# Designing a minibinder for a bacterial YdhR family protein

How can a small helical protein grip a surface that mixes hydrocarbon, charge and exposed backbone? This site on a bacterial YdhR family protein offers all three, along a helix, a loop and a strand. A binder has to cover the nonpolar parts without crowding them and give polar groups partners to replace the water it displaces.

Target sequence: MSNTILQINFKFDMSKEEYLEMTRSAAEPIAQFRGCLWKIWLLNEAEQEAGGIYLFENARAVQEYLDSPIVGRMASHPRLSRFSLKTFASIDELTEITRGPVQDIHPAVV

Starting binder, 70 residues: SGDVSPDLLMETVAKYKDVPVSDLSDDEKIVIRIRFKFFAANRDELVAQDPKAAQALDELRDIYLRIYGQ

Here is the predicted structure of the unmutated complex.
Amino acid sequence: MSNTILQINFKFDMSKEEYLEMTRSAAEPIAQFRGCLWKIWLLNEAEQEAGGIYLFENARAVQEYLDSPIVGRMASHPRLSRFSLKTFASIDELTEITRGPVQDIHPAVV
Amino acid sequence: SGDVSPDLLMETVAKYKDVPVSDLSDDEKIVIRIRFKFFAANRDELVAQDPKAAQALDELRDIYLRIYGQ
């Protein structure tokens, strides 16, 4: 069983400060979301692009997150656009060799 | 407005109602799924803001089913 990576990117039609103020309230719900192990929050102000790289326990947890009100509100916000949502299996053996942050995840690796 | 926008619901329907499934990107299919589920879960709030949201939600459901239904 391998962990699942979710990669979300989108454009934001507001200032960086407005975006950060708007999105701050999502941090704790995401941190508490079942099966979400961590999120790296992404920002490119020059391109007005934001998003996240997430680690989930499995693909089912990703799908539950994508179906959640958290993602629903984000994807249905009129000033966010051009969503890219991609899911990957984590290649845990290679990721660990390069010291990717998978070791705080779950007790079993097959 | 609150967490839901009838205008965005109607814009979503208008953008996709006449687009063949084969012309939709994977990202567009995923956004349609996410928006349908979100708007469906908030139907009463949407309709309270704009009664036309009920028909728009039915149309979005039809689009969703074209992509994901069997």
């Amino acid at each position: 069983m391998s962990n699942t990576i979710l990669q979300i990117n989108f454009k934001f039609d507001m200032s960086k400060e407005e975006y950060l103020e708007m999105t701050r309230s999502a941090a704790e719900p995401i941190a508490q979301f079942r099966g979400c192990l961590w999120k790296i929050w992404l920002l490119n102000e020059a391109e007005q692009e934001a998003g996240g790289i997430y680690l989930f326990e499995n693909a089912r947890a990703v799908q539950e997150y994508l179906d959640s009100p958290i993602v629903g509100r984000m994807a249905s916000h009129p000033r966010l656009s051009r969503f890219s949502l991609k899911t990957f299996a984590s290649i845990d053996e290679l990721t660990e060799i390069t010291r990717g942050p998978v070791q705080d995840i779950h007790p079993a690796v097959v | 407005s609150g967490d839901v926008s009838p205008d965005l619901l109607m814009e979503t329907v208008a953008k996709y109602k006449d687009v063949p499934v084969s012309d939709l990107s994977d990202d567009e299919k995923i956004v349609i799924r996410i928006r349908f589920k979100f708007f469906a879960a908030n139907r009463d709030e949407l309709v309270a803001q704009d009664p036309k949201a009920a028909q728009a939600l039915d149309e979005l459901r039809d689009i969703y089913l074209r992509i994901y239904g069997q």

All structures and binding effects described here are computed, and none is measured.

The binder's second helix supplies most of the starting interface, running from Asp27 at the target's strand to Phe38 and Phe39 against the target's helix. Leu8 reaches in from the binder's first helix. Each mutant carries substitutions in the binder and is compared with its parent, the best design up to that point.

## The face of the second helix

Is the p.Arg33His mutant expected to bind more strongly than the parent?

Prediction: No, more weakly. The binder's Arg33 forms a salt bridge with target Asp67, whereas histidine only grazes target Gln63 and Asp67. Being shorter and mostly uncharged, histidine is probably a poor partner for that carboxylate.

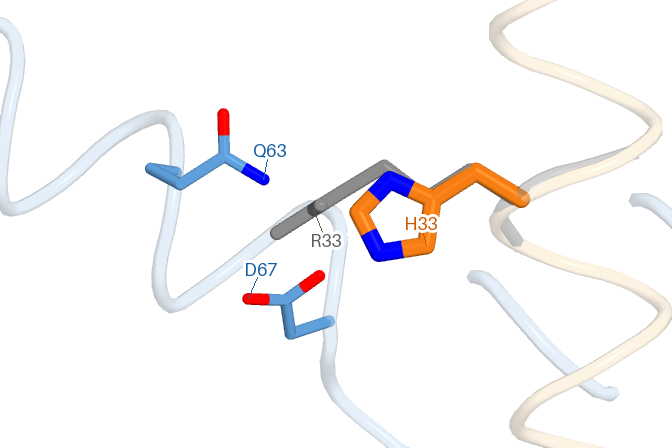
The p.Arg33His site near target Gln63 and Asp67, with the old side chain in gray, the new one in orange and target residues in blue. Dashes in these pictures mark polar contacts in a single prediction; the description keeps to bonds found in a majority of the models.

Does the mutant with p.Leu8Val, p.Arg35Leu and p.Phe38Ser rate as better, worse or a tie?

Prediction: Worse. Val8 keeps target Ser76 and adds Pro78. Leu35 rests against target Ala75 and Ser76 but cannot make arginine's hydrogen bond to the Ala75 backbone. Phe38 covers target Gly72, Arg73 and Ser76, while serine just brushes Gly72. The binder's Ile34 also loses target Ala75. Both polar and nonpolar contacts go, so no single substitution can be blamed.

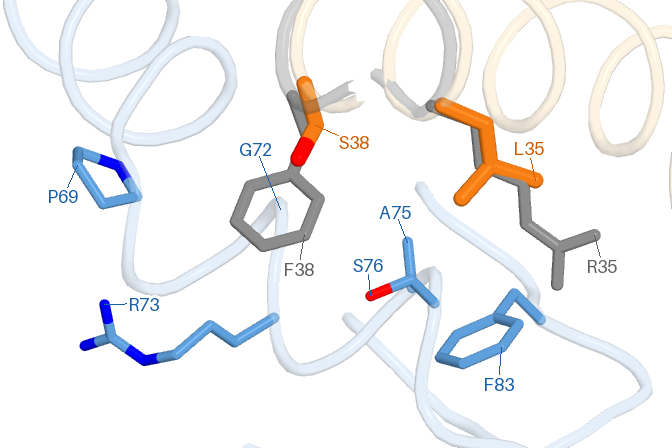
The p.Arg35Leu and p.Phe38Ser sites with target Gly72, Arg73, Ala75 and Ser76.

Is modelled binding lower or higher after p.Asp27Pro, p.Phe38Tyr and p.Phe39Val?

Prediction: Much lower. The mutant cannot be placed reliably on the target, so its contacts are unknown. In the parent, Asp27 hydrogen-bonds to the backbone of target Leu85, and both phenylalanines touch target Ser76. Proline has no polar side chain for that bond and valine is smaller than phenylalanine, either of which might contribute.

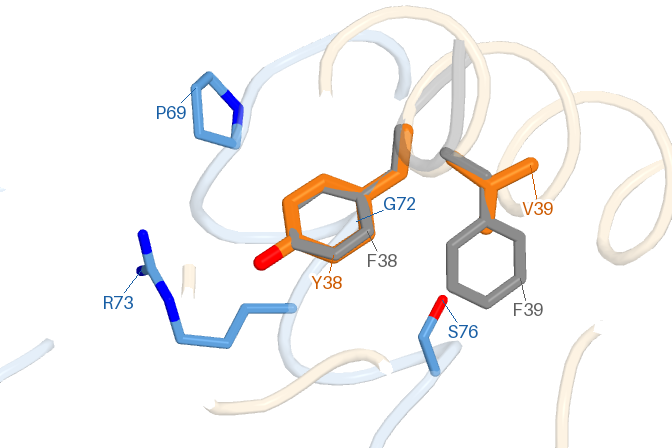
The p.Phe38Tyr and p.Phe39Val sites with target Gly72, Arg73 and Ser76.

Does p.Arg35Gln weaken predicted binding?

Prediction: Yes, it does. Glutamine keeps the hydrogen bond to the backbone of target Ala75, so the contacts do not explain the drop. Arginine's charge or reach may matter, since a positive group can sit favorably near the carbonyls at the end of a helix.

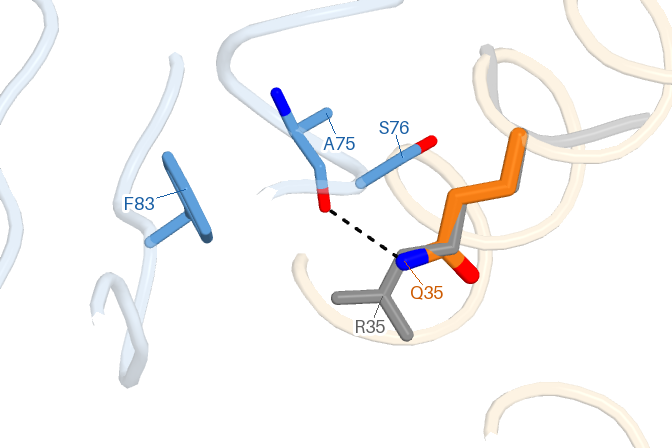
The p.Arg35Gln site with target Ala75, Ser76 and Phe83.

## Along the target's strand and helix

Is the p.Ile30Leu mutant predicted to be a stronger binder than the parent?

Prediction: No, about equivalent. Both side chains lie against target Leu85. They share the same size and nonpolar character, and this spot seems indifferent to their branching. The parent keeps Ile30.

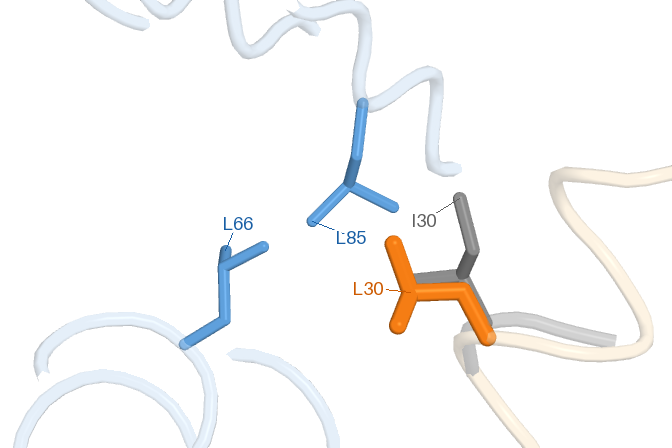
The p.Ile30Leu site with target Leu66 and Leu85.

Which label fits the mutant with p.Leu8Gln, p.Asp27Val and p.Arg35Ile: better, worse or tie?

Prediction: Worse, by a wide margin. No dependable bound arrangement emerges. Valine and isoleucine cannot supply the side-chain hydrogen bonds available to Asp27 and Arg35 near the backbone of target Leu85 and Ala75. Glutamine also makes the contact with target Ser76 more polar, and these effects cannot be separated.

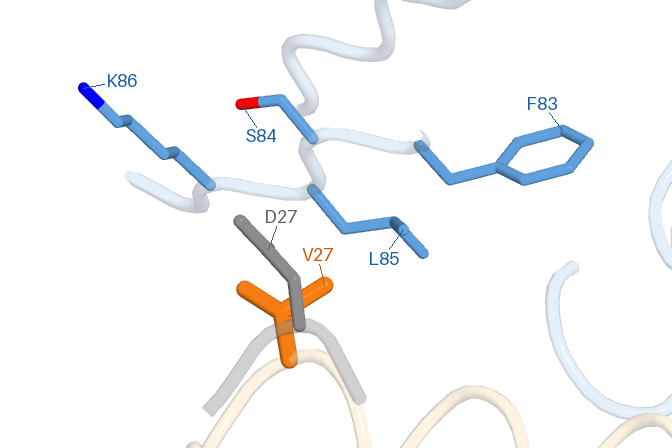
The p.Asp27Val site with target Phe83, Ser84, Leu85 and Lys86.

Does expected binding fall or rise with p.Phe38Ser alone?

Prediction: It falls sharply, leaving the binder's position uncertain. Target Gly72 has no side chain, so it plausibly offers a flat patch that a ring can cover and serine cannot. The earlier triple mutant containing Ser38 suffers less, for reasons the contacts leave unclear.

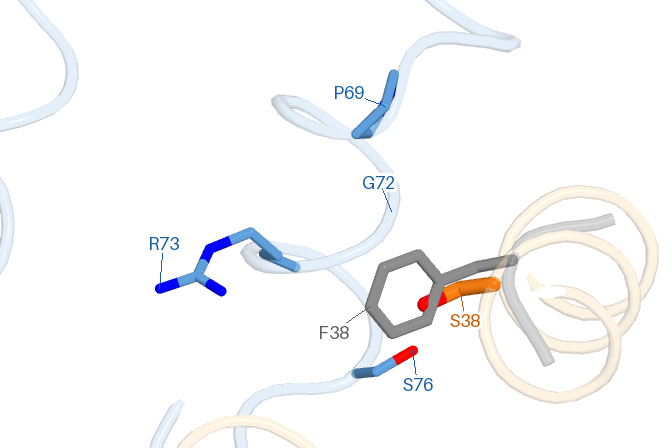
The p.Phe38Ser site with target Pro69, Gly72, Arg73 and Ser76.

Does p.Phe38Ile make for a weaker binder in the model?

Prediction: Yes, far weaker, again without a trustworthy placement. Isoleucine is hydrophobic, so that property alone appears insufficient. Its branched shape probably cannot match the ring's broad contact with target Gly72, Arg73 and Ser76.

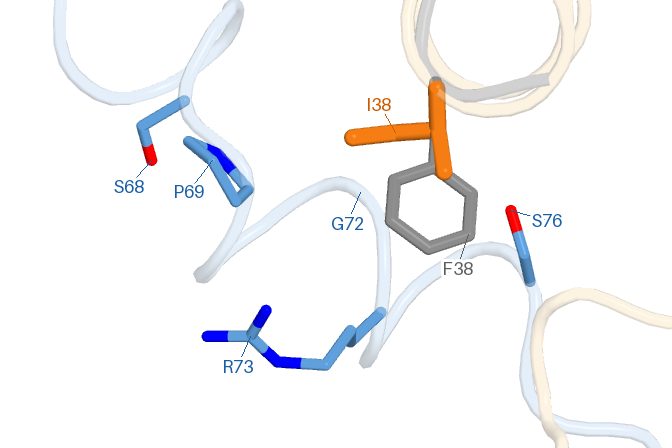
The p.Phe38Ile mutant laid onto the parent's pose, near target Gly72, Arg73 and Ser76.

## The polar margins

Is the p.Arg33Tyr mutant expected to outdo the parent in binding strength?

Prediction: No, it is weaker. Tyrosine hydrogen-bonds to target Gln63 and Asp67 and leans against Asp67, but the salt bridge is gone. Together with the histidine mutant, this suggests that charge pairing is worth more here than neutral contacts.

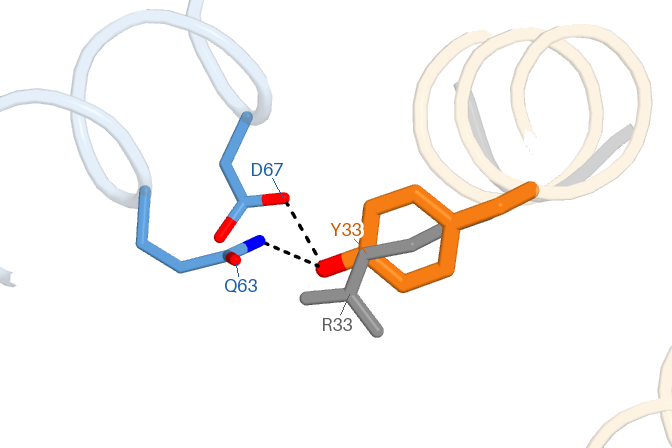
The p.Arg33Tyr site with target Gln63 and Asp67.

Is the combination of p.Asp27Ser, p.Lys37Phe and p.Phe38Tyr better, worse or tied?

Prediction: Tied, and the parent stays. Ser27 retains target Ser84 and the hydrogen bond to the Leu85 backbone, though it loses Phe83. Tyr38 covers the same target residues as phenylalanine. Phe37 gives up lysine's salt bridge to target Asp67 and finds no lasting partner. That bridge may be dispensable, although gains and losses could be cancelling.

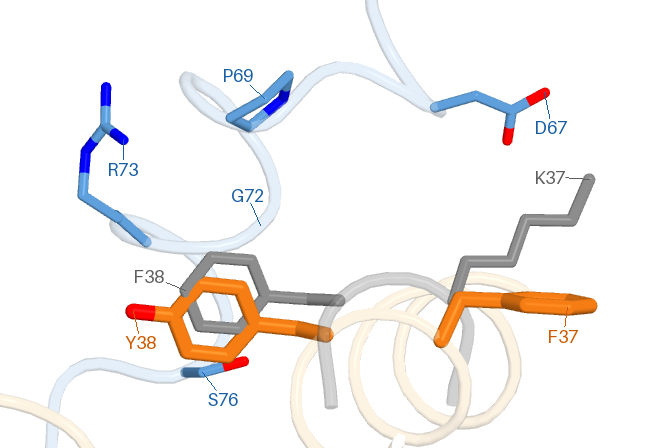
The p.Phe38Tyr and p.Lys37Phe sites with target Asp67, Gly72, Arg73 and Ser76.

Is computed binding lower or higher with p.Leu8His, p.Asp27Ser and p.Arg35Ala?

Prediction: Far lower. His8 contacts target Pro78 in place of Ser76, and Ala35 touches target Ala75 without the hydrogen bond. The binder's Val31 gains target Ala75, while Ile30 loses target Leu85. Ser27 keeps its backbone bond as in the tied mutant, so positions 8 and 35 are the likelier causes.

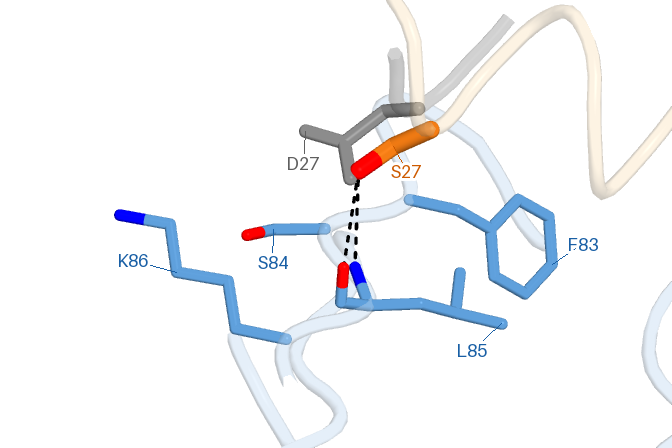
The p.Asp27Ser site with target Phe83, Ser84, Leu85 and Lys86.

## The second helix and its neighbors

Does p.Leu46Ala weaken the expected binding?

Prediction: No, it strengthens it, and this mutant becomes the parent. Neither leucine nor alanine at position 46 makes persistent contact with the target. The binder's Ser5 now meets target Pro78, so a small change in how the binder's helices sit is possible, but the contacts offer no direct explanation.

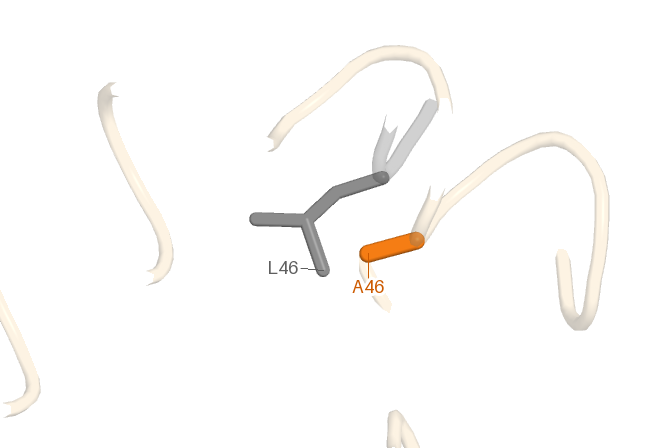
The p.Leu46Ala site, with no target residue near enough to be drawn.

Is the mutant with p.Ile30Lys, p.Ile34Leu and p.Phe39Met a stronger predicted binder than this parent?

Prediction: No, a much weaker one. Lys30 still touches target Leu85 and adds a hydrogen bond to its backbone, and Leu34 keeps target Val71 and Ala75. Met39 only skims target Ser76, and the binder's Lys37 loses its salt bridge to target Asp67. A charge beside a nonpolar patch and the missing ring are both plausible costs, though neither is isolated.

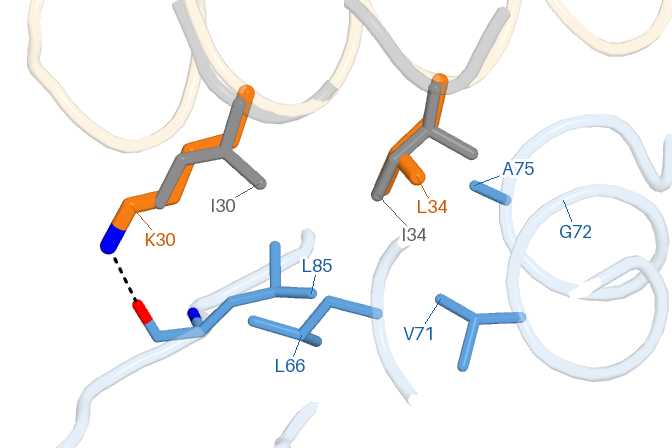
The p.Ile34Leu and p.Ile30Lys sites with target Leu66, Val71, Ala75 and Leu85.

How does p.Leu8Ala rate: better, worse or a tie?

Prediction: Worse. In this parent, Leu8 spans target Ser76 and His77, whereas alanine reaches only Ser76. The binder's Arg35 also loses its contact with target Ser76. Leucine's bulk probably fills this edge of the interface and may support neighboring side chains.

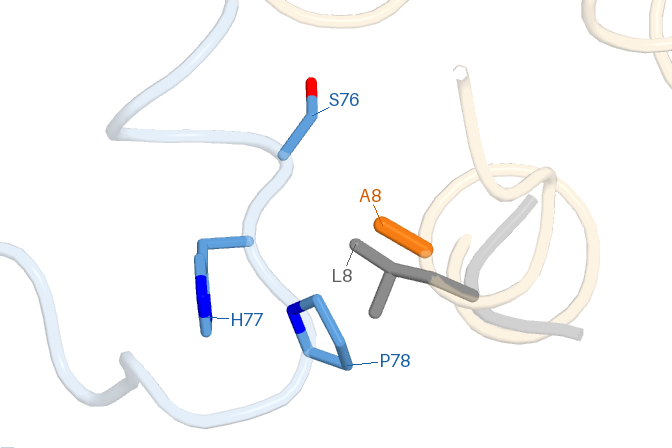
The p.Leu8Ala site with target Ser76, His77 and Pro78.

Do p.Asp3Ala, p.Leu8Gln and p.Asp27Tyr lower or raise modelled binding?

Prediction: They lower it greatly, and the complex is too uncertain to read. Asp3 has no regular target partner. Asp27 in this parent touches target Ser84, bonds to the Leu85 backbone and forms a salt bridge with Lys86. Tyrosine may be too large for that close approach, but glutamine also removes leucine's nonpolar contact, so the cause is unresolved.

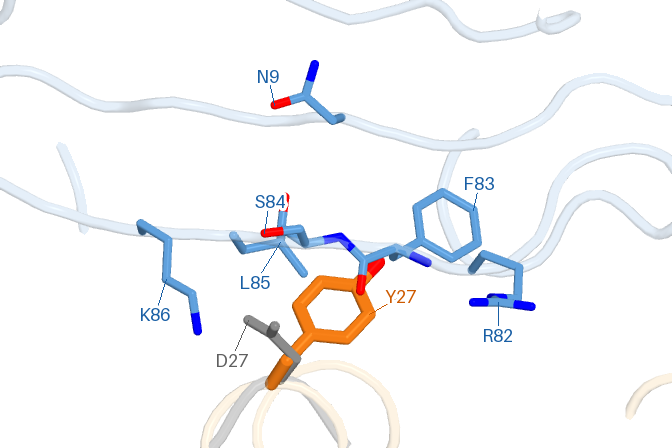
The p.Asp27Tyr mutant laid onto the parent's pose, near target Ser84, Leu85 and Lys86.

## The middle of the interface and its flanks

Do p.Asp27Ser, p.Ile34Ala and p.Arg66Lys together weaken predicted binding?

Prediction: No, they strengthen it greatly, and all three pass into the next parent. Ser27 keeps the hydrogen bond to the target's Leu85 backbone while giving up Ser84 and Lys86. Where Ile34 presses against target Val71 and Ala75, alanine lightly touches Leu66, Val71, Gly72, Ala75 and Ser76. The binder's Ile30 gains target Leu66, and Lys37 loses its salt bridge to target Asp67. Binder position 66 stays clear of the target with either side chain.

A smaller residue at 34 may let the helix settle closer, outweighing the lost salt bridges. That remains an inference, because none of these substitutions is tested alone.

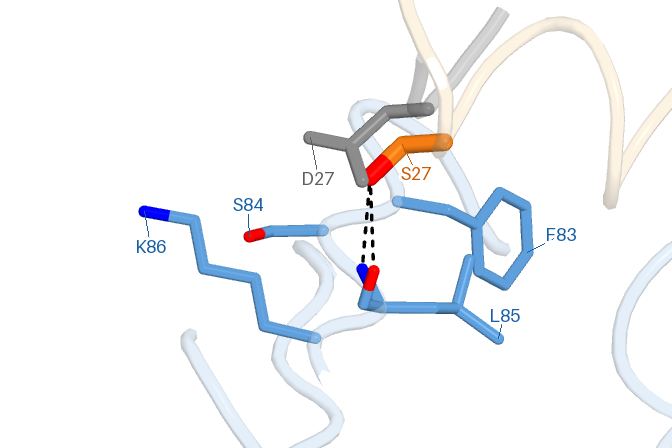
The p.Asp27Ser site with target Phe83, Ser84, Leu85 and Lys86.

Is the mutant with p.Leu8Phe, p.Ala34Trp and p.Phe38Ser expected to bind more strongly than the parent?

Prediction: No, far more weakly, with no credible docking arrangement. Tryptophan could crowd the target helix around Val71 and Ala75, and the effect of Phe8 near target Ser76 is unknown. Since p.Phe38Ser alone causes a similar predicted collapse in the starting design, this mutant says little about the other substitutions.

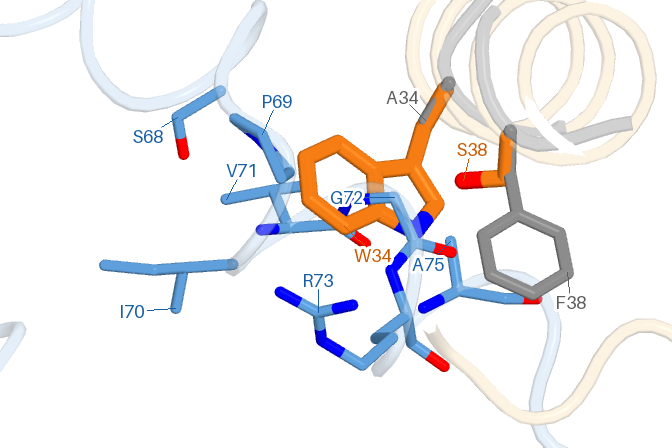
The p.Ala34Trp and p.Phe38Ser mutant laid onto the parent's pose, near target Val71, Gly72, Arg73 and Ala75.

Do p.Arg35Ala, p.Phe38Tyr and p.Asp44Glu leave the design better, worse or tied?

Prediction: Much worse. Ala35 loses the hydrogen bond to target Ala75 and only grazes Gly72, Ala75 and Ser76. Tyr38 keeps target Gly72 and Arg73 but trades Ser76 for Pro69, and position 44 remains out of contact. The binder's Leu8 replaces Ser5 against target Pro78, and Ala34 meets target Val71 more firmly. Losing Arg35 is the leading suspect, since glutamine alone there is unfavorable and Tyr38 appears in a tied mutant.

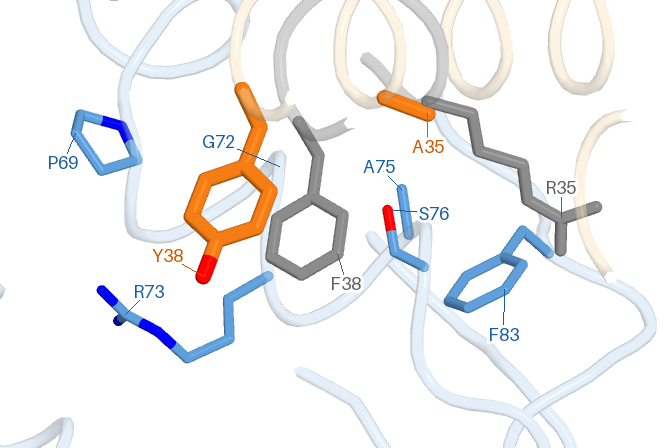
The p.Arg35Ala and p.Phe38Tyr sites with target Pro69, Gly72, Arg73, Ala75 and Ser76.

## What the target wants from a binder

The best design carries p.Asp27Ser, p.Ile34Ala, p.Leu46Ala and p.Arg66Lys. It is predicted to bind far better than the starting design, with a confidently modelled interface.

Final binder sequence: SGDVSPDLLMETVAKYKDVPVSDLSDSEKIVIRARFKFFAANRDEAVAQDPKAAQALDELRDIYLKIYGQ

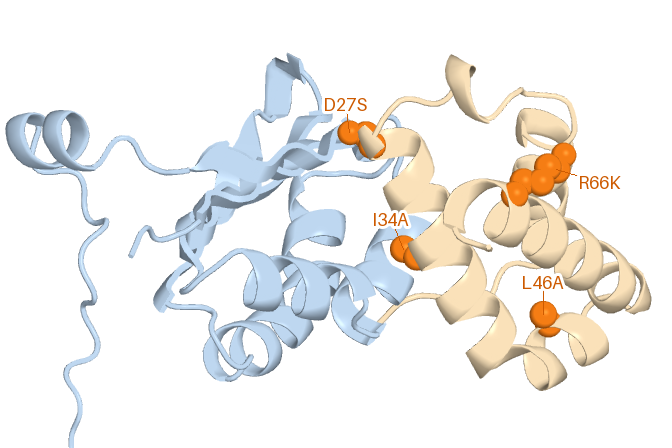
The whole final complex, with the target in pale blue, the binder in pale orange and side chains that differ from the start as orange spheres.

The predictions favor an aromatic ring at binder position 38 over target Gly72, Arg73 and Ser76, with phenylalanine the best supported. They favor arginine at 35 for the backbone of target Ala75, arginine at 33 for target Asp67, and leucine at 8 beside target Ser76. Isoleucine or leucine suits position 30 against target Leu85. Val31 against target Phe83 and Phe39 against target Ser76 round out the surface, though neither is tested alone.

More tentatively, they favor a small hydrogen-bonding side chain at 27 for the target's Leu85 backbone and a small residue at 34. Alanine at 46 helps from outside the interface, and the salt bridge from Lys37 appears optional.

The predictions argue most clearly against replacing the ring at 38 with serine or isoleucine, shortening Leu8 to alanine, or exchanging either interface arginine for a neutral residue. Proline, valine or tyrosine at 27 and lysine at 30 also warrant caution, although they appear only alongside other substitutions.